The starting design was a nanobody that sat with all three CDR loops against a patch of helices, loop and strand on an ABM domain-containing protein from Gordonia amarae. All structures and effects on binding described here were computed, not measured.

Target sequence: MSPDLAVSAVQELAQLTIVPGSAGEFEAAFGKVLPALRSASGCLGAELLRSVDVPDTYVLRVDWARLEDHTEHFPASEAGQQVFEVLKSYCAGPPHVIHVATAGVNG

Starting nanobody: QVQLQESGGGLVQPGGSLRLSCAASGDVNLIFEVGWYRQSPGKQRELVATIFNGRPTIHVYSVKGRFTISRENAKNAWYLQMNSLKPEDTGVYYCHATDGISRESWGQGTQVTVSS

Predicted starting complex, target first:
């Protein structure tokens, strides 16, 4: 493990439940804001994953340079506002979000 | 961060009504869902009602048709209208908010007492 990871990159995993019947519109709307998310300060990559076994369910996976880039900077940013507006419009409930890093057992 | 303040609790006779208010301050544009929980003496806190994107849900069967959750868009305020109150509705009522990254905020609670 590199000692340079004391200020660790983290991965956001946001489970999104979409209003039934809206998945296609959601994917189109999210696709329009995805470039802004990918350009957000501290964002190292972002991908919207569709569940293959739970209907109307997605996981948004985002790699952040630091936890605070997601939890503090992003909500205050224009990119954050754009993404949250899409989520508010299409989600059936609030996202369920955790932040993860590689567990030591993998290593 | 979001700060929540409840008001409107009090003592009421069975069959009466109360309207609880939850005022939000701070980063209120980040709020996704607001809910009301209650805690009766000797019991665990239970979810009563939520509202998300203008869509209310009642989570306790015994209050369905008697309680209504709503939002005042011109103010950062949410309401729980409680009608036909019963002694078993007695408890401390808490406002709760969840934002778009699953952070939670709680109010301090307001006492509701329905005495026979």
């Amino acid at each position: 493990m590199s000692p340079d990871l004391a200020v660790s990159a983290v991965q956001e995993l946001a489970q999104l439940t979409i209003v039934p019947g809206s998945a296609g519109e959601f994917e189109a709307a999210f696709g329009k804001v995805l470039p802004a998310l990918r350009s957000a300060s501290g964002c190292l990559g972002a991908e919207l994953l569709r569940s293959v076994d739970v209907p109307d369910t997605y996981v948004l996976r985002v790699d952040w340079a630091r936890l605070e880039d997601h939890t503090e900077h992003f909500p205050a940013s224009e990119a954050g506002q754009q993404v949250f507006e899409v989520l508010k419009s299409y989600c059936a409930g609030p996202p369920h979000v955790i932040h993860v890093a590689t567990a030591g057992v993998n290593g | 961060q979001v700060q929540l303040q409840e008001s409107g609790g009090g003592l009421v006779q069975p069959g009466g009504s109360l309207r609880l208010s939850c005022a939000a301050s701070g980063d209120v544009n980040l709020i996704f869902e607001v809910g009301w929980y209650r805690q009766s003496p000797g019991k665990q806190r239970e979810l009563v009602a939520t509202i998300f994107n203008g869509r209310p849900t009642i989570h306790v069967y015994s209050v369905k048709g008697r309680f209504t959750i709503s939002r005042e868009n011109a103010k950062n305020a949410w309401y729980l209208q409680m009608n036909s109150l019963k002694p078993e509705d007695t408890g401390v009522y808490y406002c709760h908010a969840t934002d778009g990254i699953s952070r939670e905020s709680w109010g301090q609670g307001t006492q509701v007492t329905v005495s026979s």

Residues are numbered sequentially along each chain, not by an antibody scheme. In CDR1, F32 nestled among target F84, L87, K88, P94 and P95, while L30 lay against target P75 and F84, E33 rested on target P94, and N29 made a backbone hydrogen bond to target K88. In CDR2, F52 covered the target loop from C91 to P94, and N53 hydrogen-bonded to the backbone of target K88. In CDR3, I101 leaned on target H70, T71 and F84, S102 bonded to the target backbone at P95 and V97, and R103 did so at T71.

The first design carried the replacement N29S in CDR1 and ranked lower than the start. Serine only grazed target K88, without the earlier backbone hydrogen bond. Binder S102 and R103 also lost their bonds to the target backbone, suggesting that the effect reached as far as CDR3.

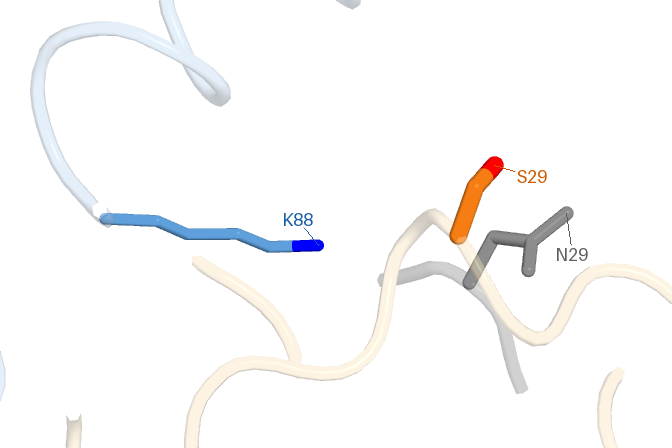
Binder N29S beside target K88, with the old side chain in gray, the new one in orange and the target in blue. Dashes in these pictures mark polar contacts in a single prediction; the text goes by what most predictions agree on, which may be fewer bonds.

N53L, made in CDR2 of the starting design, gave a better predicted binder. Leucine gave up the asparagine's hydrogen bond to the backbone of target K88 and hardly met the target. However, binder R55 gained a salt bridge with target E85, a backbone-to-backbone hydrogen bond with K88 and a hydrogen bond to S89, so the benefit probably came from how the loop settled. This became the best design so far.

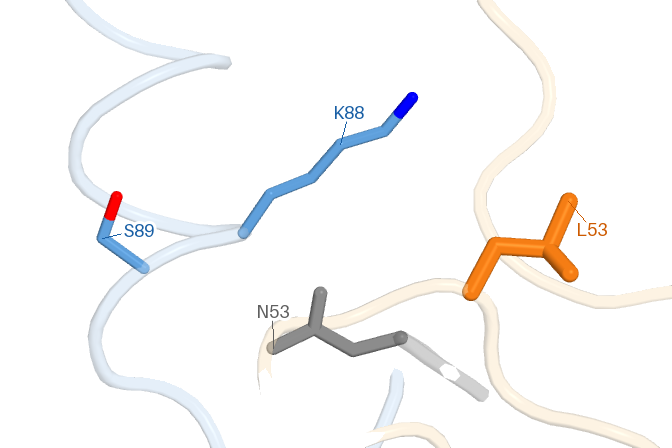
Binder N53L with target K88 and S89.

Adding N29S and the CDR2 replacement G54S to that design made the predicted affinity much lower. S29 formed a backbone hydrogen bond to target K88, and S54 brushed target K88 and C91. Meanwhile, binder R55 lost its bond to target S89 and binder I58 came off target A92. These losses suggested a disturbed CDR2, although this design alone could not separate the replacements.

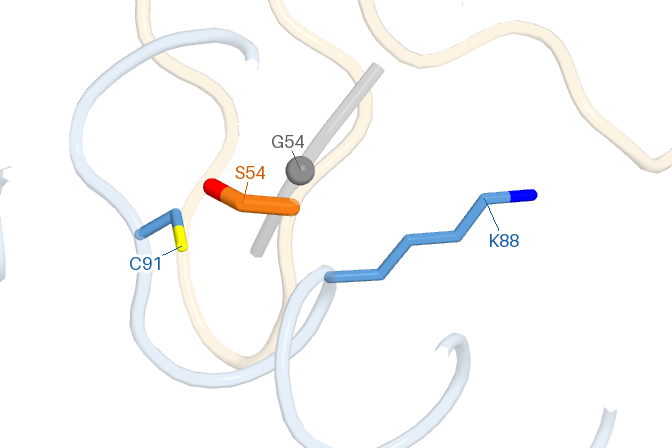
Binder G54S with target K88 and C91.

With G100S in CDR3, the nanobody ranked lower than the N53L design. Glycine had made only glancing contact with target F84, P95 and V97. Serine pressed against F84, but binder F32 lost its packing with target P94, perhaps because a side chain here crowded the surface that F32 used.

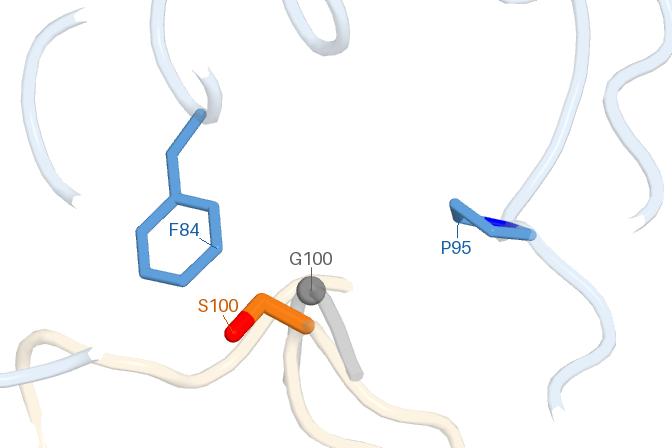
Binder G100S with target F84 and P95.

The CDR1 pair N29K and I31Y was far less likely to bind, by the model. Beforehand, N29 had lightly touched target K88 and I31 had made a backbone hydrogen bond to it. Afterwards the nanobody could not be placed reliably on the target. A positive charge near that lysine or the bulk of tyrosine might have interfered, but no dependable contacts were available to test either idea.

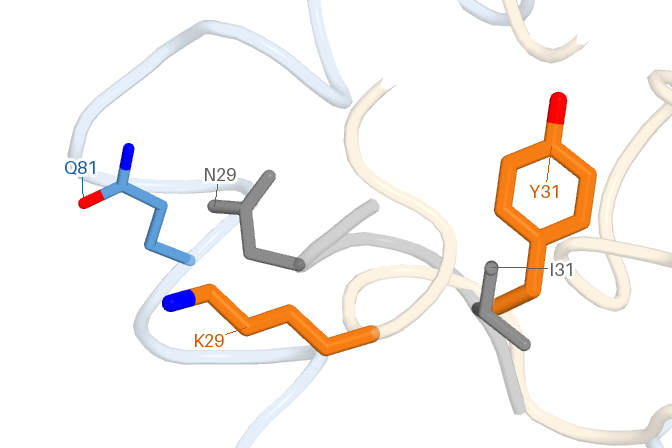
Binder N29K and I31Y with target Q81.

Combining N29S with T98V in CDR3 was predicted to stabilize the complex. Position 29 stayed in marginal contact with target K88, whereas V98 settled against target P94, where threonine had held no stable contact. Exchanging a hydroxyl for a methyl group plausibly suited the nonpolar proline ring, though T98V was not tested alone. Both replacements joined N53L in the best design so far.

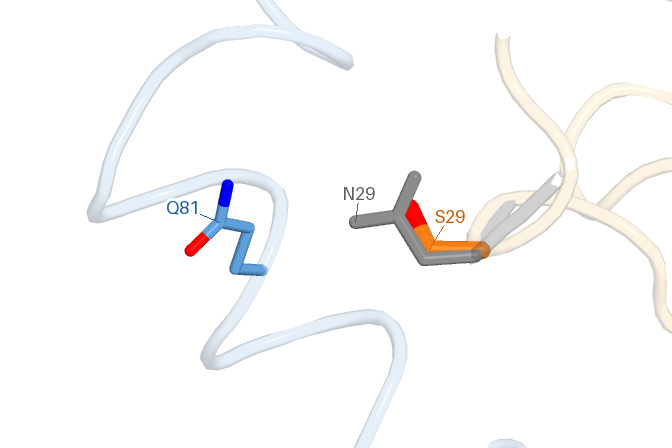
Binder N29S with target Q81.

A design with E33N in CDR1 and G54W in CDR2 ranked far lower than this new best. N33 still rested on target P94, but the tryptophan found no lasting partner. Binder S29 and L53 gained contacts with target K88, while binder I31 and R55 lost their backbone bonds to it and R55 lost its salt bridge to target E85. The large ring may have reshaped CDR2, although the loss of charge at position 33 could also have mattered.

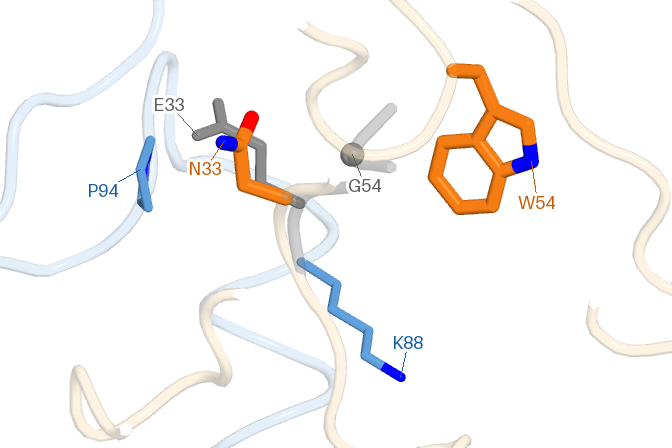
Binder E33N and G54W with target K88 and P94.

V98D and G100L, both in CDR3, produced a much poorer predicted binder. Aspartate did not keep the valine's contact with target P94, consistent with a charged group being ill suited to a nonpolar surface. Leucine reached target F84, K88 and P95, but binder F32 parted from target L87 and binder I31 lost its backbone bond to K88. As with G100S, new packing at position 100 coincided with a loss for F32, though either replacement could have caused the drop.

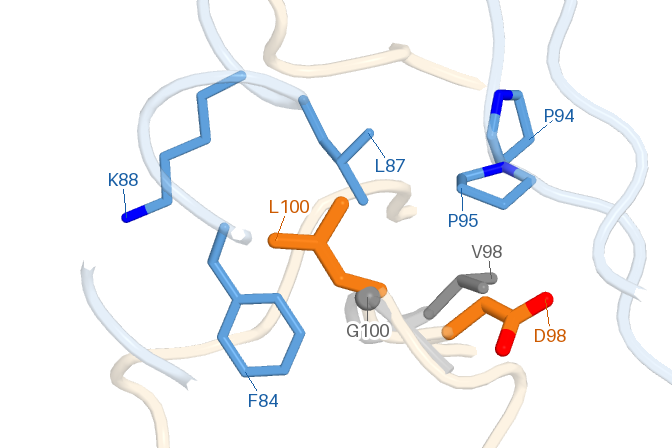
Binder G100L and V98D with target F84, L87, K88, P94 and P95.

Predicted affinity was essentially unchanged by E104D in CDR3. Neither glutamate nor the shorter aspartate engaged the target consistently, and the negative charge was preserved, so the interface probably registered little difference. The replacement was not carried forward.

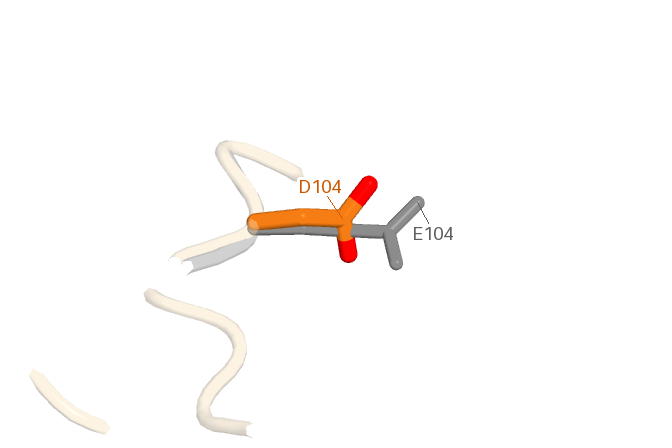
Binder E104D, with no target residue near enough to be drawn.

The CDR1 replacement L30I ranked about level with the best design so far. Isoleucine lay against target P75 and F84 just as leucine had, suggesting that this nonpolar patch accepted either branching pattern in a side chain of the same size. Leucine was retained.

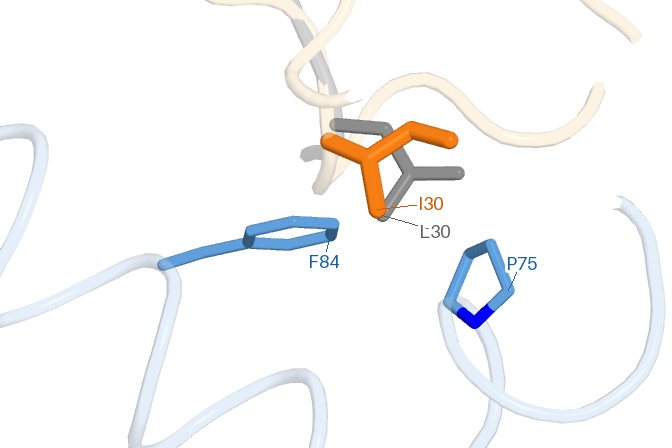
Binder L30I with target P75 and F84.

Together, F52Q and P56R in CDR2 were predicted to destabilize the complex greatly. Phenylalanine had covered target C91, A92, G93 and P94, whereas glutamine only skimmed part of that loop. R56 formed a salt bridge with target E25 and lay against Y90, where proline had merely grazed target V19, and binder S29 gained a backbone bond to target K88. These gains apparently could not offset the loss of nonpolar packing, which extended to binder F32 on target F84 and binder I58 on target A92.

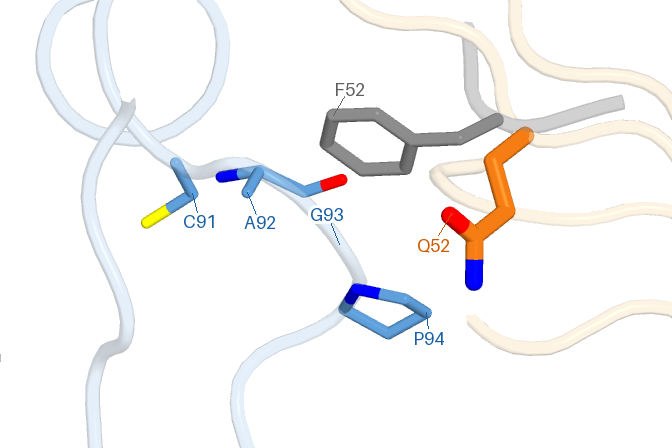
Binder F52Q with target C91, A92, G93 and P94.

G54S was then made alone in the best design so far, and it ranked far lower. Serine added hydrogen bonds to the target backbone at K88 and C91, and binder S29 also bonded to K88. Yet binder F32 lost its packing with target F84, and binder I58 with target A92. Glycine can adopt backbone angles and fit spaces that other residues cannot, so even a small side chain may have shifted how the nanobody sat. This replacement could also have accounted for the earlier result with N29S and G54S.

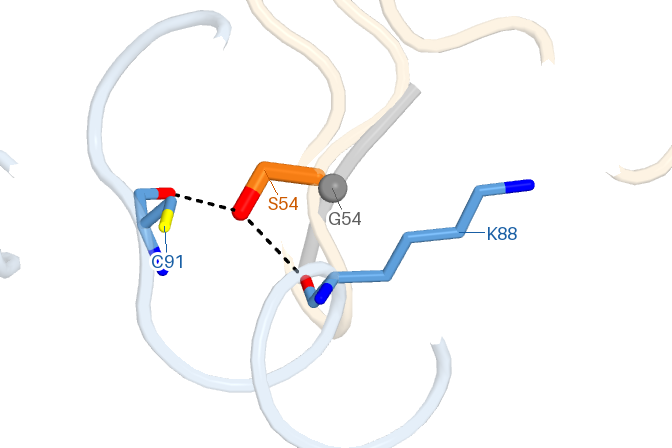
Binder G54S with target K88 and C91.

Predicted affinity was also much lower with the single CDR2 replacement F52V. Valine scarcely reached target A92 and G93 and missed C91 and P94. Binder F32 picked up contacts with target C91 and G93, while binder R55 lost its salt bridge to target E85. Nonpolar character alone thus seemed insufficient at position 52, where the breadth of the aromatic ring probably mattered.

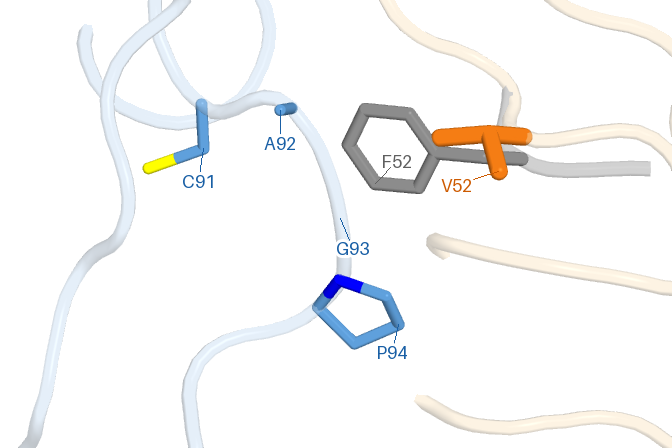
Binder F52V with target C91, A92, G93 and P94.

The CDR3 replacements G100A and S102A gave a poorer predicted binder. A100 leaned on target F84, and A102 kept the serine's packing against target V97 but lacked its hydrogen bonds to the backbone of P95 and V97. Binder I31 also lost its backbone bond to target K88. The outcome matched those of the other designs with a side chain at position 100, but the share due to each alanine was unresolved.

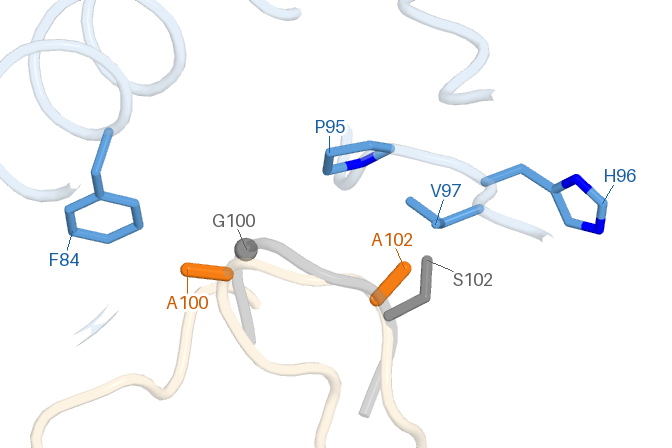
Binder S102A and G100A with target F84, P95, H96 and V97.

By the model, a design carrying L53K in CDR2 and S102I in CDR3 was far less likely to bind. L53 had sat at the fringe of target K88, and S102 had lain close against target P95 and V97. No trustworthy arrangement of the new complex emerged, so repulsion between the lysines and crowding by isoleucine both remained conjectures.

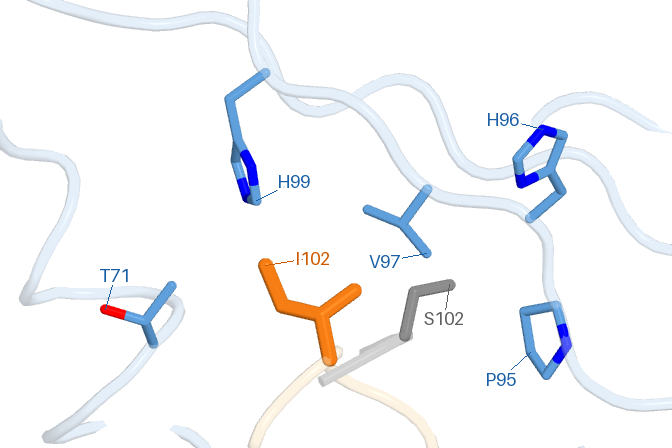
Binder S102I with target T71, P95, H96, V97 and H99.

S102G, which removed that CDR3 side chain altogether, ranked higher. Glycine made only faint contact with target P95 and V97, giving up the serine's hydrogen bonds, and binder I31 lost its backbone bond to target K88. In exchange, the neighbouring binder residue I101 extended its packing to target P75. A smaller, more flexible residue may have let the isoleucine seat more fully. S102G was kept in the best design so far.

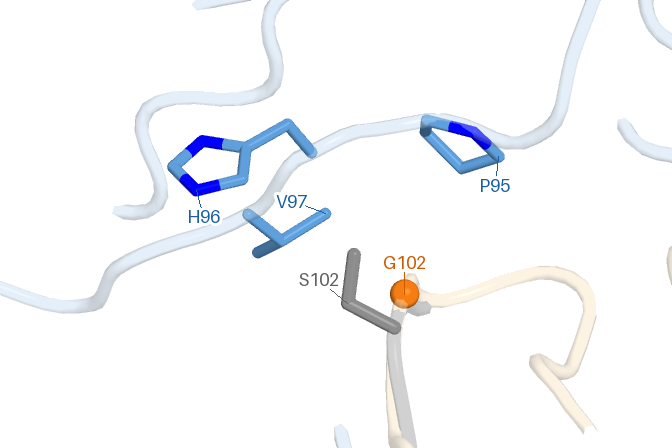
Binder S102G with target P95, H96 and V97.

On that background, R55N in CDR2 left the predicted affinity about the same. Asparagine preserved the arginine's backbone-to-backbone hydrogen bond with target K88, an interaction that needs no particular side chain. The earlier salt bridge to target E85 was no longer among the arginine's contacts, which may explain why its charge was dispensable. Arginine stayed in place.

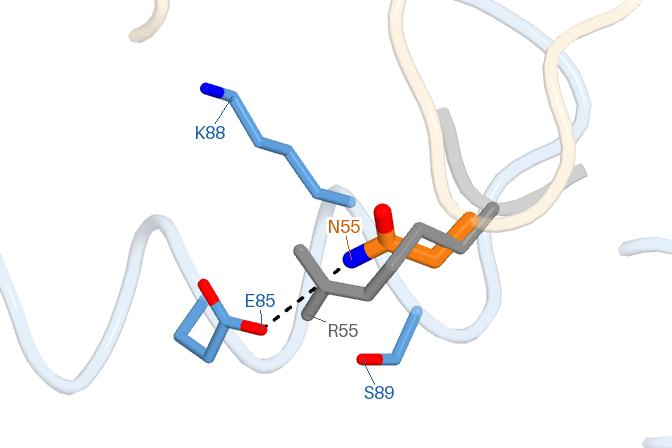
Binder R55N with target E85, K88 and S89.

The best design overall carried N29S, N53L, T98V and S102G. It ranked far higher than the starting nanobody, and its interface was predicted with confidence.

Final nanobody: QVQLQESGGGLVQPGGSLRLSCAASGDVSLIFEVGWYRQSPGKQRELVATIFLGRPTIHVYSVKGRFTISRENAKNAWYLQMNSLKPEDTGVYYCHAVDGIGRESWGQGTQVTVSS

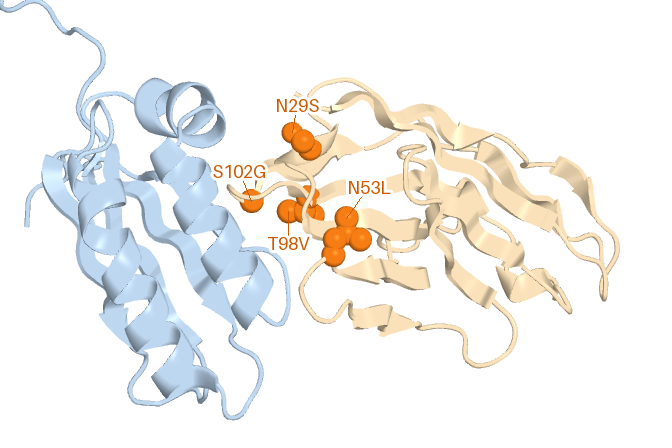
The whole final complex, with the target in pale blue, the binder in pale orange and the side chains that differ from the start as orange spheres.

For this target, the predictions favored a binder that kept broad nonpolar packing intact. Aromatic residues sat at the centre, with binder F32 among target F84, L87, K88, P94 and P95, and binder F52 across the target loop from C91 to P94. Aliphatic binder residues surrounded them: leucine or isoleucine at position 30 on target P75, I58 on A92, V98 beside binder E33 on P94, and I101 on H70, T71, P75 and F84. Hydrogen bonds to the target backbone came from binder R103 at T71 and from position 55 at K88, where arginine and asparagine served about equally. Leucine was preferred to asparagine at binder position 53, apparently for an indirect reason.

The predictions also favored glycine at binder positions 54, 100 and 102. They argued against adding side chains there or shrinking F52 and, less certainly because the replacements came in pairs, against aspartate at 98, lysine at 29 or 53, and tyrosine at 31. Designs that gained hydrogen bonds or a salt bridge while giving up existing nonpolar packing were consistently poorer predicted binders.